The target was the phosphocarrier protein HPr from an unclassified member of the Porticoccaceae. HPr proteins relay phosphoryl groups in the bacterial phosphotransferase system.

Target sequence: MIYCQLDIINKLGLHARAATKLASTAGRFGCTIRTGKQEPLVDAKSVMSLMLMAASKGTSLVFEFDGEDEQEAQAAISELLADYFGEDE

The binder was a nanobody, which began as: QLQLVESGGGLVQPGGSLRLSCEASGFTFSDYALGWYRQAPGKQRELVAFIDDPDLPDYADSVKGRFTISRDNAKNTVYLQMNSLRPEDTAIYYCAAWDMDGGPTVAYWGKGTPVTVSS

The site on the target combined helical residues (A16, R17, T20, V47, M48, M51 and L52) with loop residues (L12 to H15, S46, and A54 to S56). Numbering is sequential along each chain and follows no antibody scheme. All structures and outcomes described here were computed, and none was measured by experiment.

At the start, the binder's framework residue L47 lay against target M48. In its second binding loop, CDR2, F50 covered target V47, M48 and M51, while D58 hydrogen-bonded to target S46 and the backbone of M48. In CDR3, W98 met target M51, and the stretch from M100 to P104 engaged target H15, A16 and R17. Each variant was compared with the best design so far, called the parent sequence, and every change was to the binder.

Our calculations indicated that P104I was roughly neutral toward complex formation with the target. This CDR3 proline had rested on target H15, and isoleucine kept that contact while also reaching A54. The extra nonpolar contact brought no clear benefit by itself, and the change was not kept.

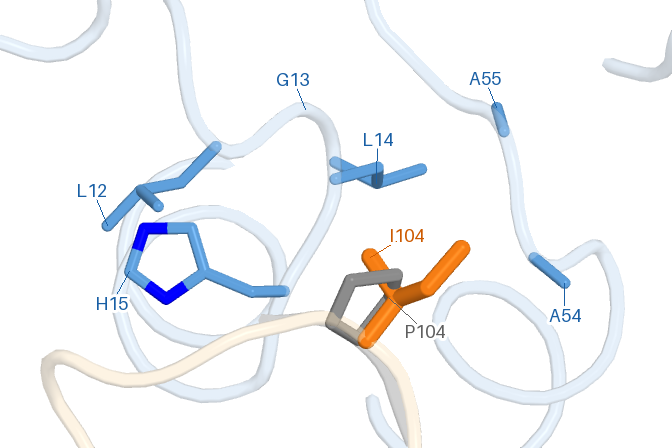
P104I near target H15 and A54, with the old side chain in gray, the new one in orange and target residues in blue. The close-ups each come from a single predicted structure, whose polar contacts are dashed; the text goes by what most predictions agree on, which may be fewer bonds.

Carrying D58L, the binder was predicted to bind worse than the parent sequence. Leucine resembles aspartate in size, but its side chain cannot accept hydrogen bonds from target S46 or the M48 backbone. That was a plausible cost, although the variant could not be placed reliably on the target.

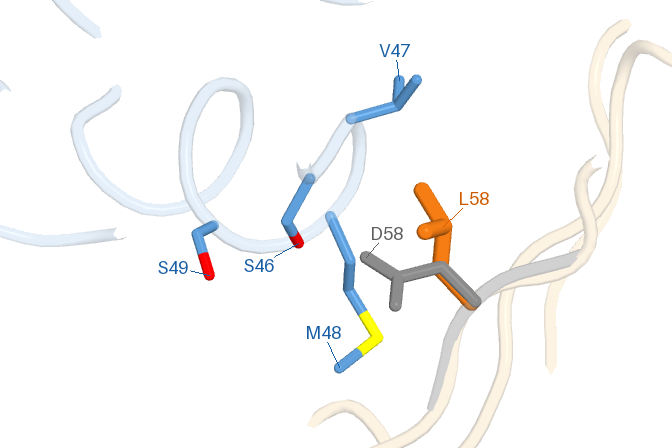
D58L laid onto the parent's pose, beside target S46, V47 and M48.

The binder was next altered by W98T, and its predicted grip on the target loosened. The broad tryptophan ring in CDR3 had packed against target M51, which a short threonine would probably struggle to reach. No dependable model of the new complex emerged to confirm this.

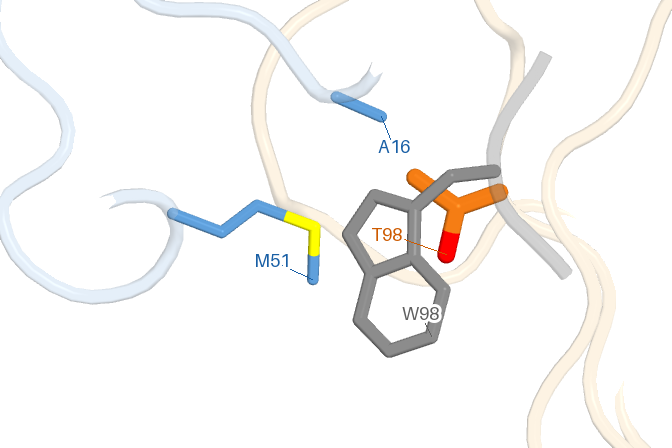
W98T with target A16 and M51.

Introducing F50M and D58E together lowered predicted binding. Both altered the CDR2 contacts around target M48, one replacing an aromatic ring with a flexible chain and the other lengthening the hydrogen-bonding acid. The binding geometry was uncertain, and neither change could be blamed individually.

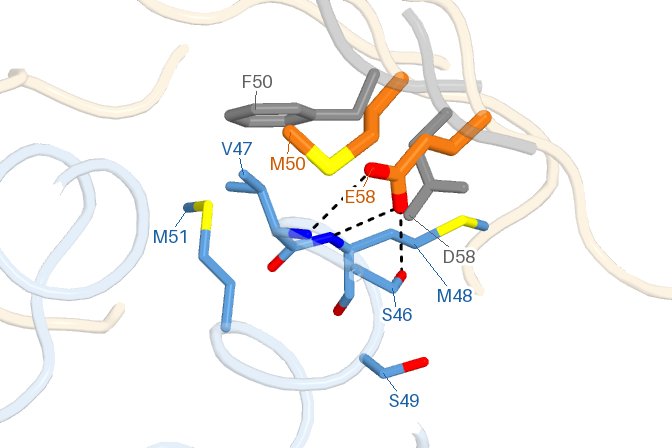
F50M and D58E beside target S46, V47, M48 and M51.

By our calculations, F50M with D55G made little difference to complex formation, so the parent sequence stood. Methionine covered target V47, M48 and M51 as phenylalanine had, consistent with a patch suited to hydrophobic side chains. Position 55 in CDR2 made no lasting target contact as either residue.

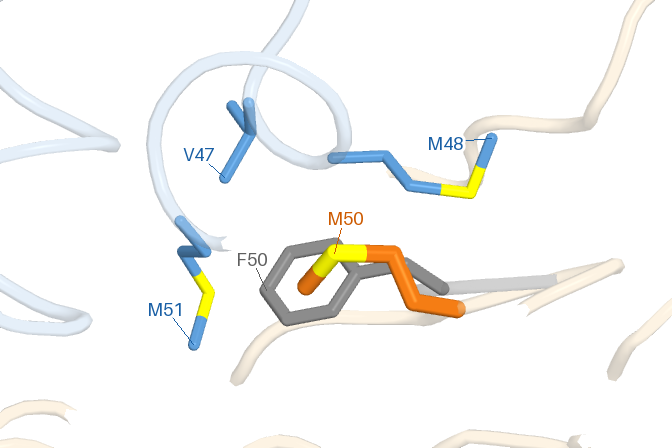
F50M with target V47, M48 and M51.

With D58R and Y59R in CDR2, the binder was expected to bind less well than the parent sequence. Y59 had only grazed target M48, whereas D58 had accepted hydrogen bonds that an arginine side chain cannot. Losing the acid was a reasonable explanation, but the changes came together and the new contacts could not be established.

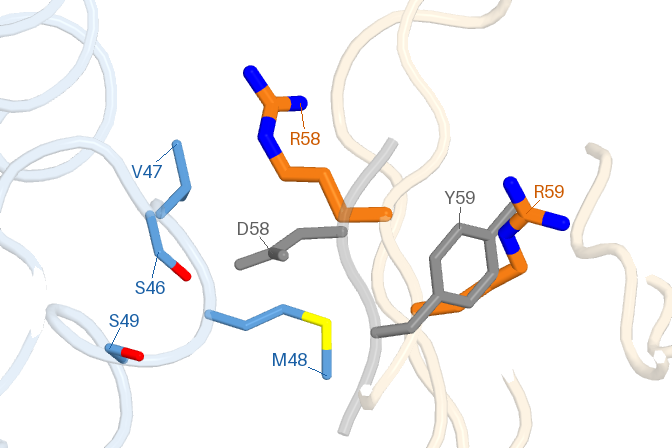
D58R and Y59R near target S46 to S49.

The changes D58E, W98N and V106D loosened the modelled grip. Asparagine removed the ring that had lain on target M51, glutamate lengthened the acid facing target S46, and V106D added charge at a CDR3 position with no stable contact. The loss echoed W98T, though without a trustworthy structure its cause remained open.

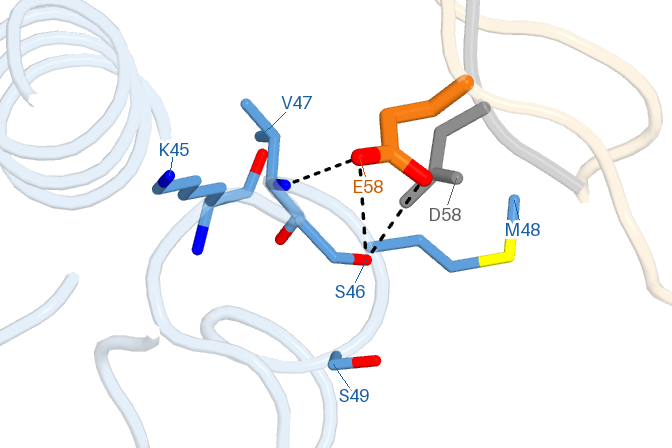
D58E beside target K45 to S49.

Introducing D99I left predicted binding about the same, and it was not adopted. D99 in CDR3 had made no persistent target contact, which may explain the tolerance. The variant's placement was uncertain, however, so this was weak evidence about what isoleucine did there.

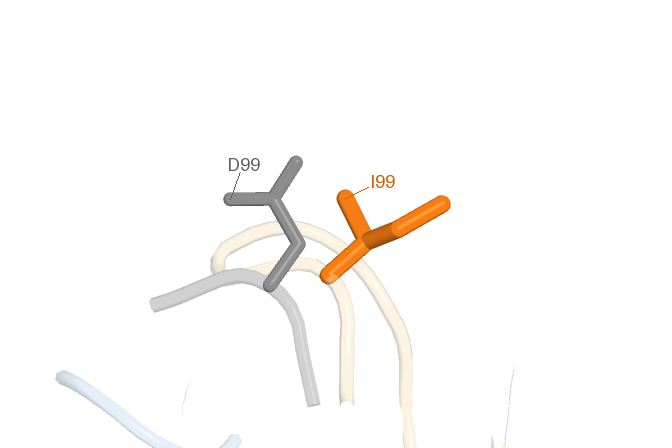
D99I, with no target residue close enough to be drawn.

The calculations suggested that G102S neither favored nor disfavored complex formation. The backbone hydrogen bond from this CDR3 glycine to target H15 disappeared, and serine found no steady partner, but binder P104 gained contact with target A54. The loss and gain may have offset each other, and glycine stayed.

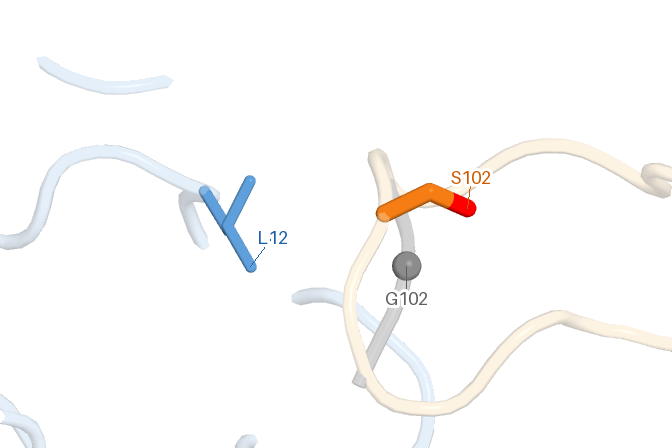
G102S near target L12.

Carrying D58E, W98N and P104I, the binder was predicted to bind worse than the parent sequence. The original residues had touched target S46, M48, M51 and H15, and their replacements could not be located with confidence. Since P104I alone had been neutral, suspicion fell on the other changes, particularly the lost tryptophan.

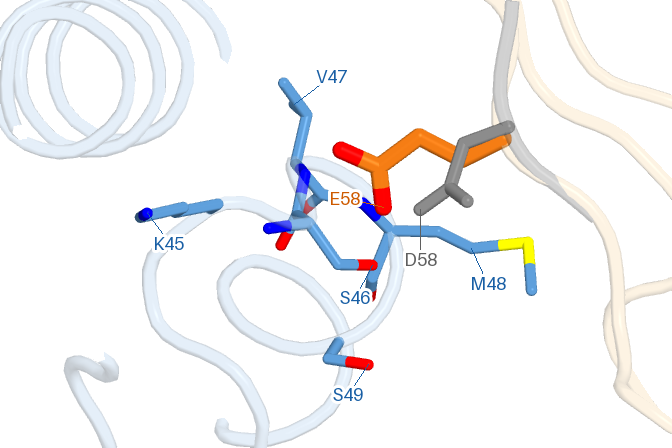
D58E laid onto the parent's pose, near target S46, V47 and M48.

CDR3 was then altered by W98N, G103P and P104M, and the computed grip weakened. Once more the ring against target M51 was gone. Replacing a flexible glycine with proline, and the neighboring proline with methionine, may also have reshaped the loop beside target H15, but no reliable pose was available to show it.

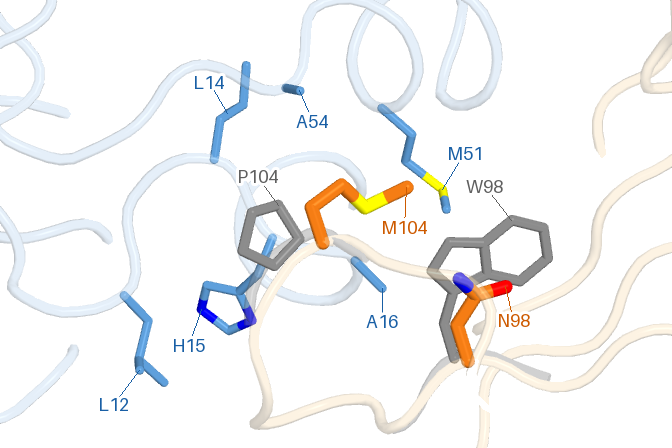
W98N and P104M with target H15, A16, M51 and A54.

Introducing D58E, P104I and T105S raised predicted binding greatly, and this variant became the parent sequence. E58 kept the hydrogen bonds to target S46 and the M48 backbone, and added both packing and a backbone hydrogen bond at V47. Backbone amides at the start of a helix often welcome a carboxylate, and the longer acid may have reached them better. Where proline had touched only target H15, I104 lay against L14, H15, A54 and S56. Position 105 had no steady contact before or after.

The gain belonged to the combination, since P104I alone had been neutral. The earlier losing variants with D58E had all given up F50 or W98 as well, suggesting that glutamate could not make up for weaker hydrophobic packing.

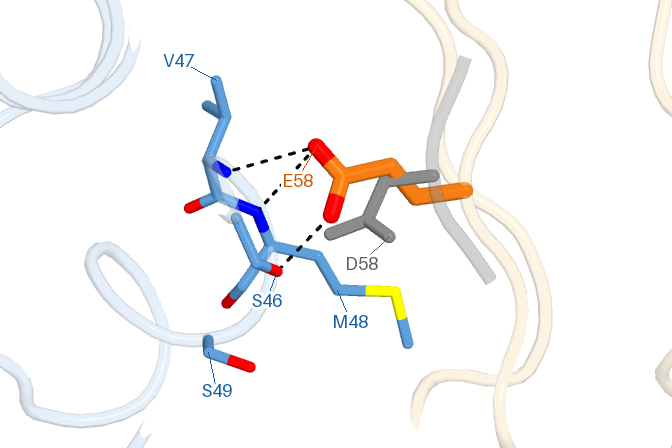
D58E with target S46, V47, M48 and S49.

Our calculations indicated that F50I, Y59L and M100E strongly disfavored complex formation. M100 had packed against target A16 and R17 while its backbone hydrogen-bonded to H15 and R17. Glutamate might seem a natural partner for arginine, but it offers less nonpolar surface, and F50I simultaneously removed the ring over target V47, M48 and M51. Y59 had only brushed target M48. With no credible pose, these effects could not be separated.

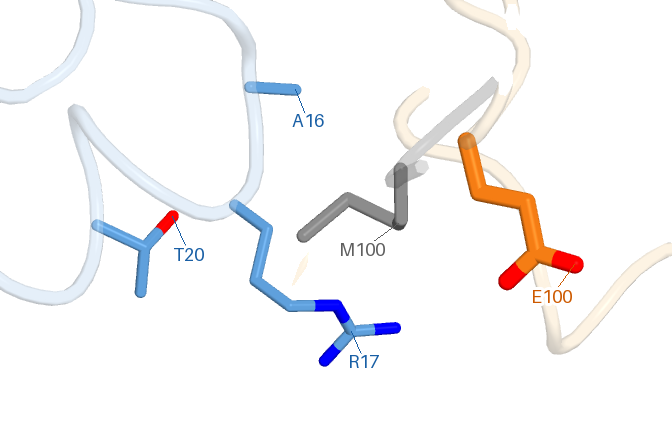
M100E laid onto the parent's pose, beside target A16, R17 and T20.

Bearing E58D, Y59L and I104W, the binder was predicted to bind far worse than the parent sequence. D58 retained the hydrogen bonds but lost packing on target V47, and L59, like the tyrosine, scarcely met M48. W104 kept the isoleucine's partners and even added a hydrogen bond to the target L14 backbone. Elsewhere, binder L47 lost its packing on target L52, as did binder D101 on target R17. The bulky ring or shorter acid may have shifted the overall fit.

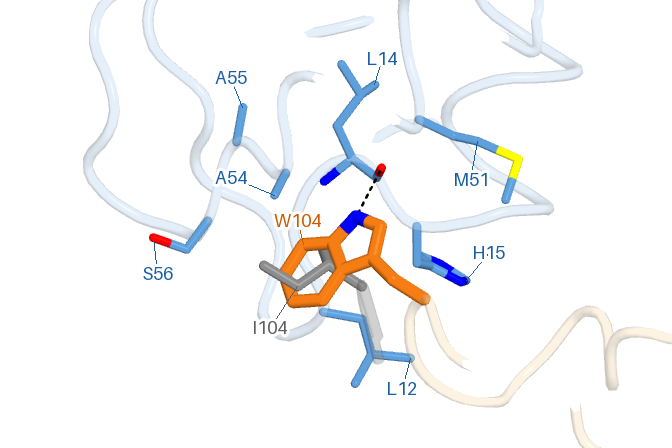
I104W among target L14, H15, A54 and S56.

The binder was altered by D55G alone, which tightened its predicted grip and was carried forward. Neither residue made steady contact with the target, so direct contacts did not explain the gain. Glycine might have eased the CDR2 conformation or removed an unhelpful charge. If so, it could have masked a cost of F50M when the two were paired earlier.

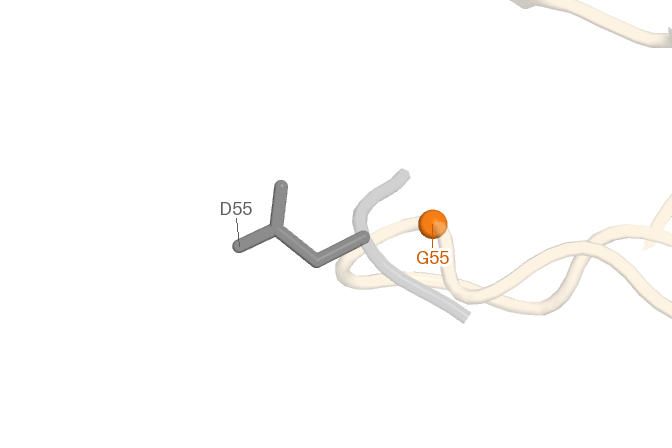
D55G, with the old binder laid onto the new pose and no target residue near enough to be drawn.

Introducing E58V, M100I and I104T sharply lowered predicted binding. Valine could not reproduce the acid's hydrogen bonds around target S46, isoleucine put a branched chain where methionine had met target A16 and R17, and threonine offered less nonpolar surface toward target L14 and A54. Any of these might have mattered, and the bound arrangement was unresolved.

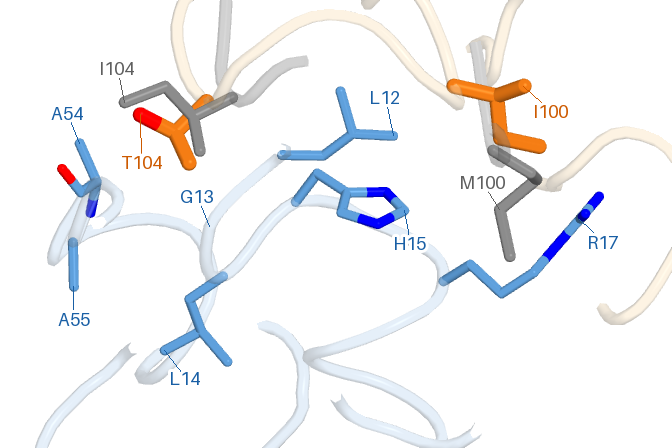
M100I and I104T near target L14, H15, R17 and A54.

In our calculations, E58Y, M100S and I104L heavily disfavored complex formation. Tyrosine replaced the carboxylate facing target S46 with a bulky ring, and serine was probably too short to preserve the packing on target A16 and R17. Leucine was a milder change, but it could not be judged in this company, especially without a convincing pose.

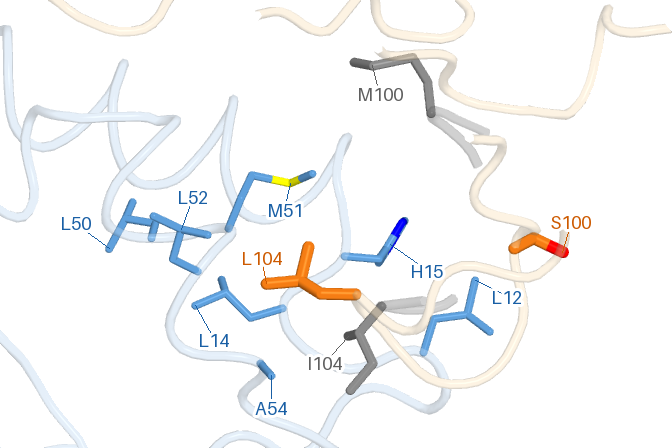
M100S and I104L with target L14, H15, M51 and A54.

Carrying G103E and A107K in CDR3, the binder was predicted to bind better than the parent sequence, and both changes were kept. Position 103 still only skimmed target L12 and H15, and position 107 still had no steady partner. Binder D101 lost its packing against target R17 while retaining the salt bridge. The contacts did not account for the improvement, and neither change could be credited alone.

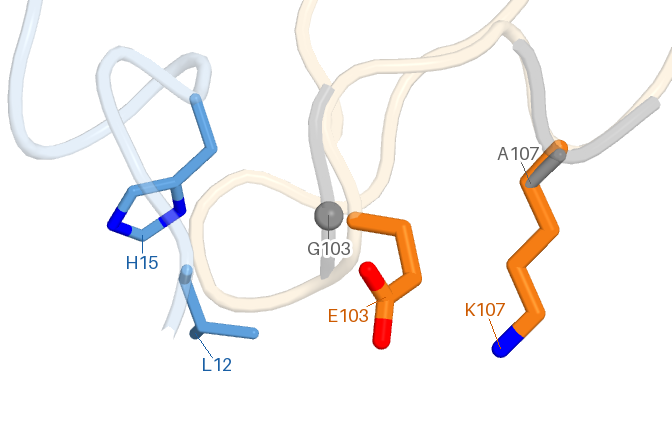
G103E and A107K, with target L12 and H15.

That variant was the best overall and was predicted to bind far better than the starting design, with a confidently modelled interface. It carried D55G, D58E, G103E, P104I, T105S and A107K.

Final sequence: QLQLVESGGGLVQPGGSLRLSCEASGFTFSDYALGWYRQAPGKQRELVAFIDDPGLPEYADSVKGRFTISRDNAKNTVYLQMNSLRPEDTAIYYCAAWDMDGEISVKYWGKGTPVTVSS

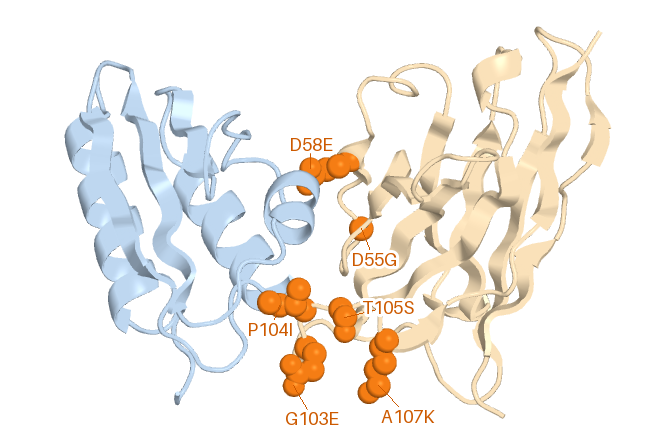
The final complex, with the target in pale blue, the binder in pale orange and side chains that differ from the start as orange spheres.

For this target, the predictions favored a binder that covered the hydrophobic patch of V47, M48, M51 and L52, here using its own L47, F50 and W98. Beside that patch they favored an acid at binder position 58, glutamate in the best combinations, to accept hydrogen bonds from target S46 and the V47 and M48 backbone. In CDR3, the preferred arrangement had M100 against target A16 and R17, D101 salt-bridged to R17, and the backbones of M100 and G102 bonded to target H15. It also placed a medium-sized hydrophobic residue, I104, against the target loops bearing H15 and A54. Glycine at binder position 55 and the pair E103 and K107 helped for reasons the contacts did not reveal.

The predictions argued against removing the acid at binder position 58 or replacing W98 with a small polar residue, since each hurt even as a single change. Replacing M100, putting isoleucine at 50 or putting tryptophan at 104 also accompanied large predicted losses, although always alongside other changes.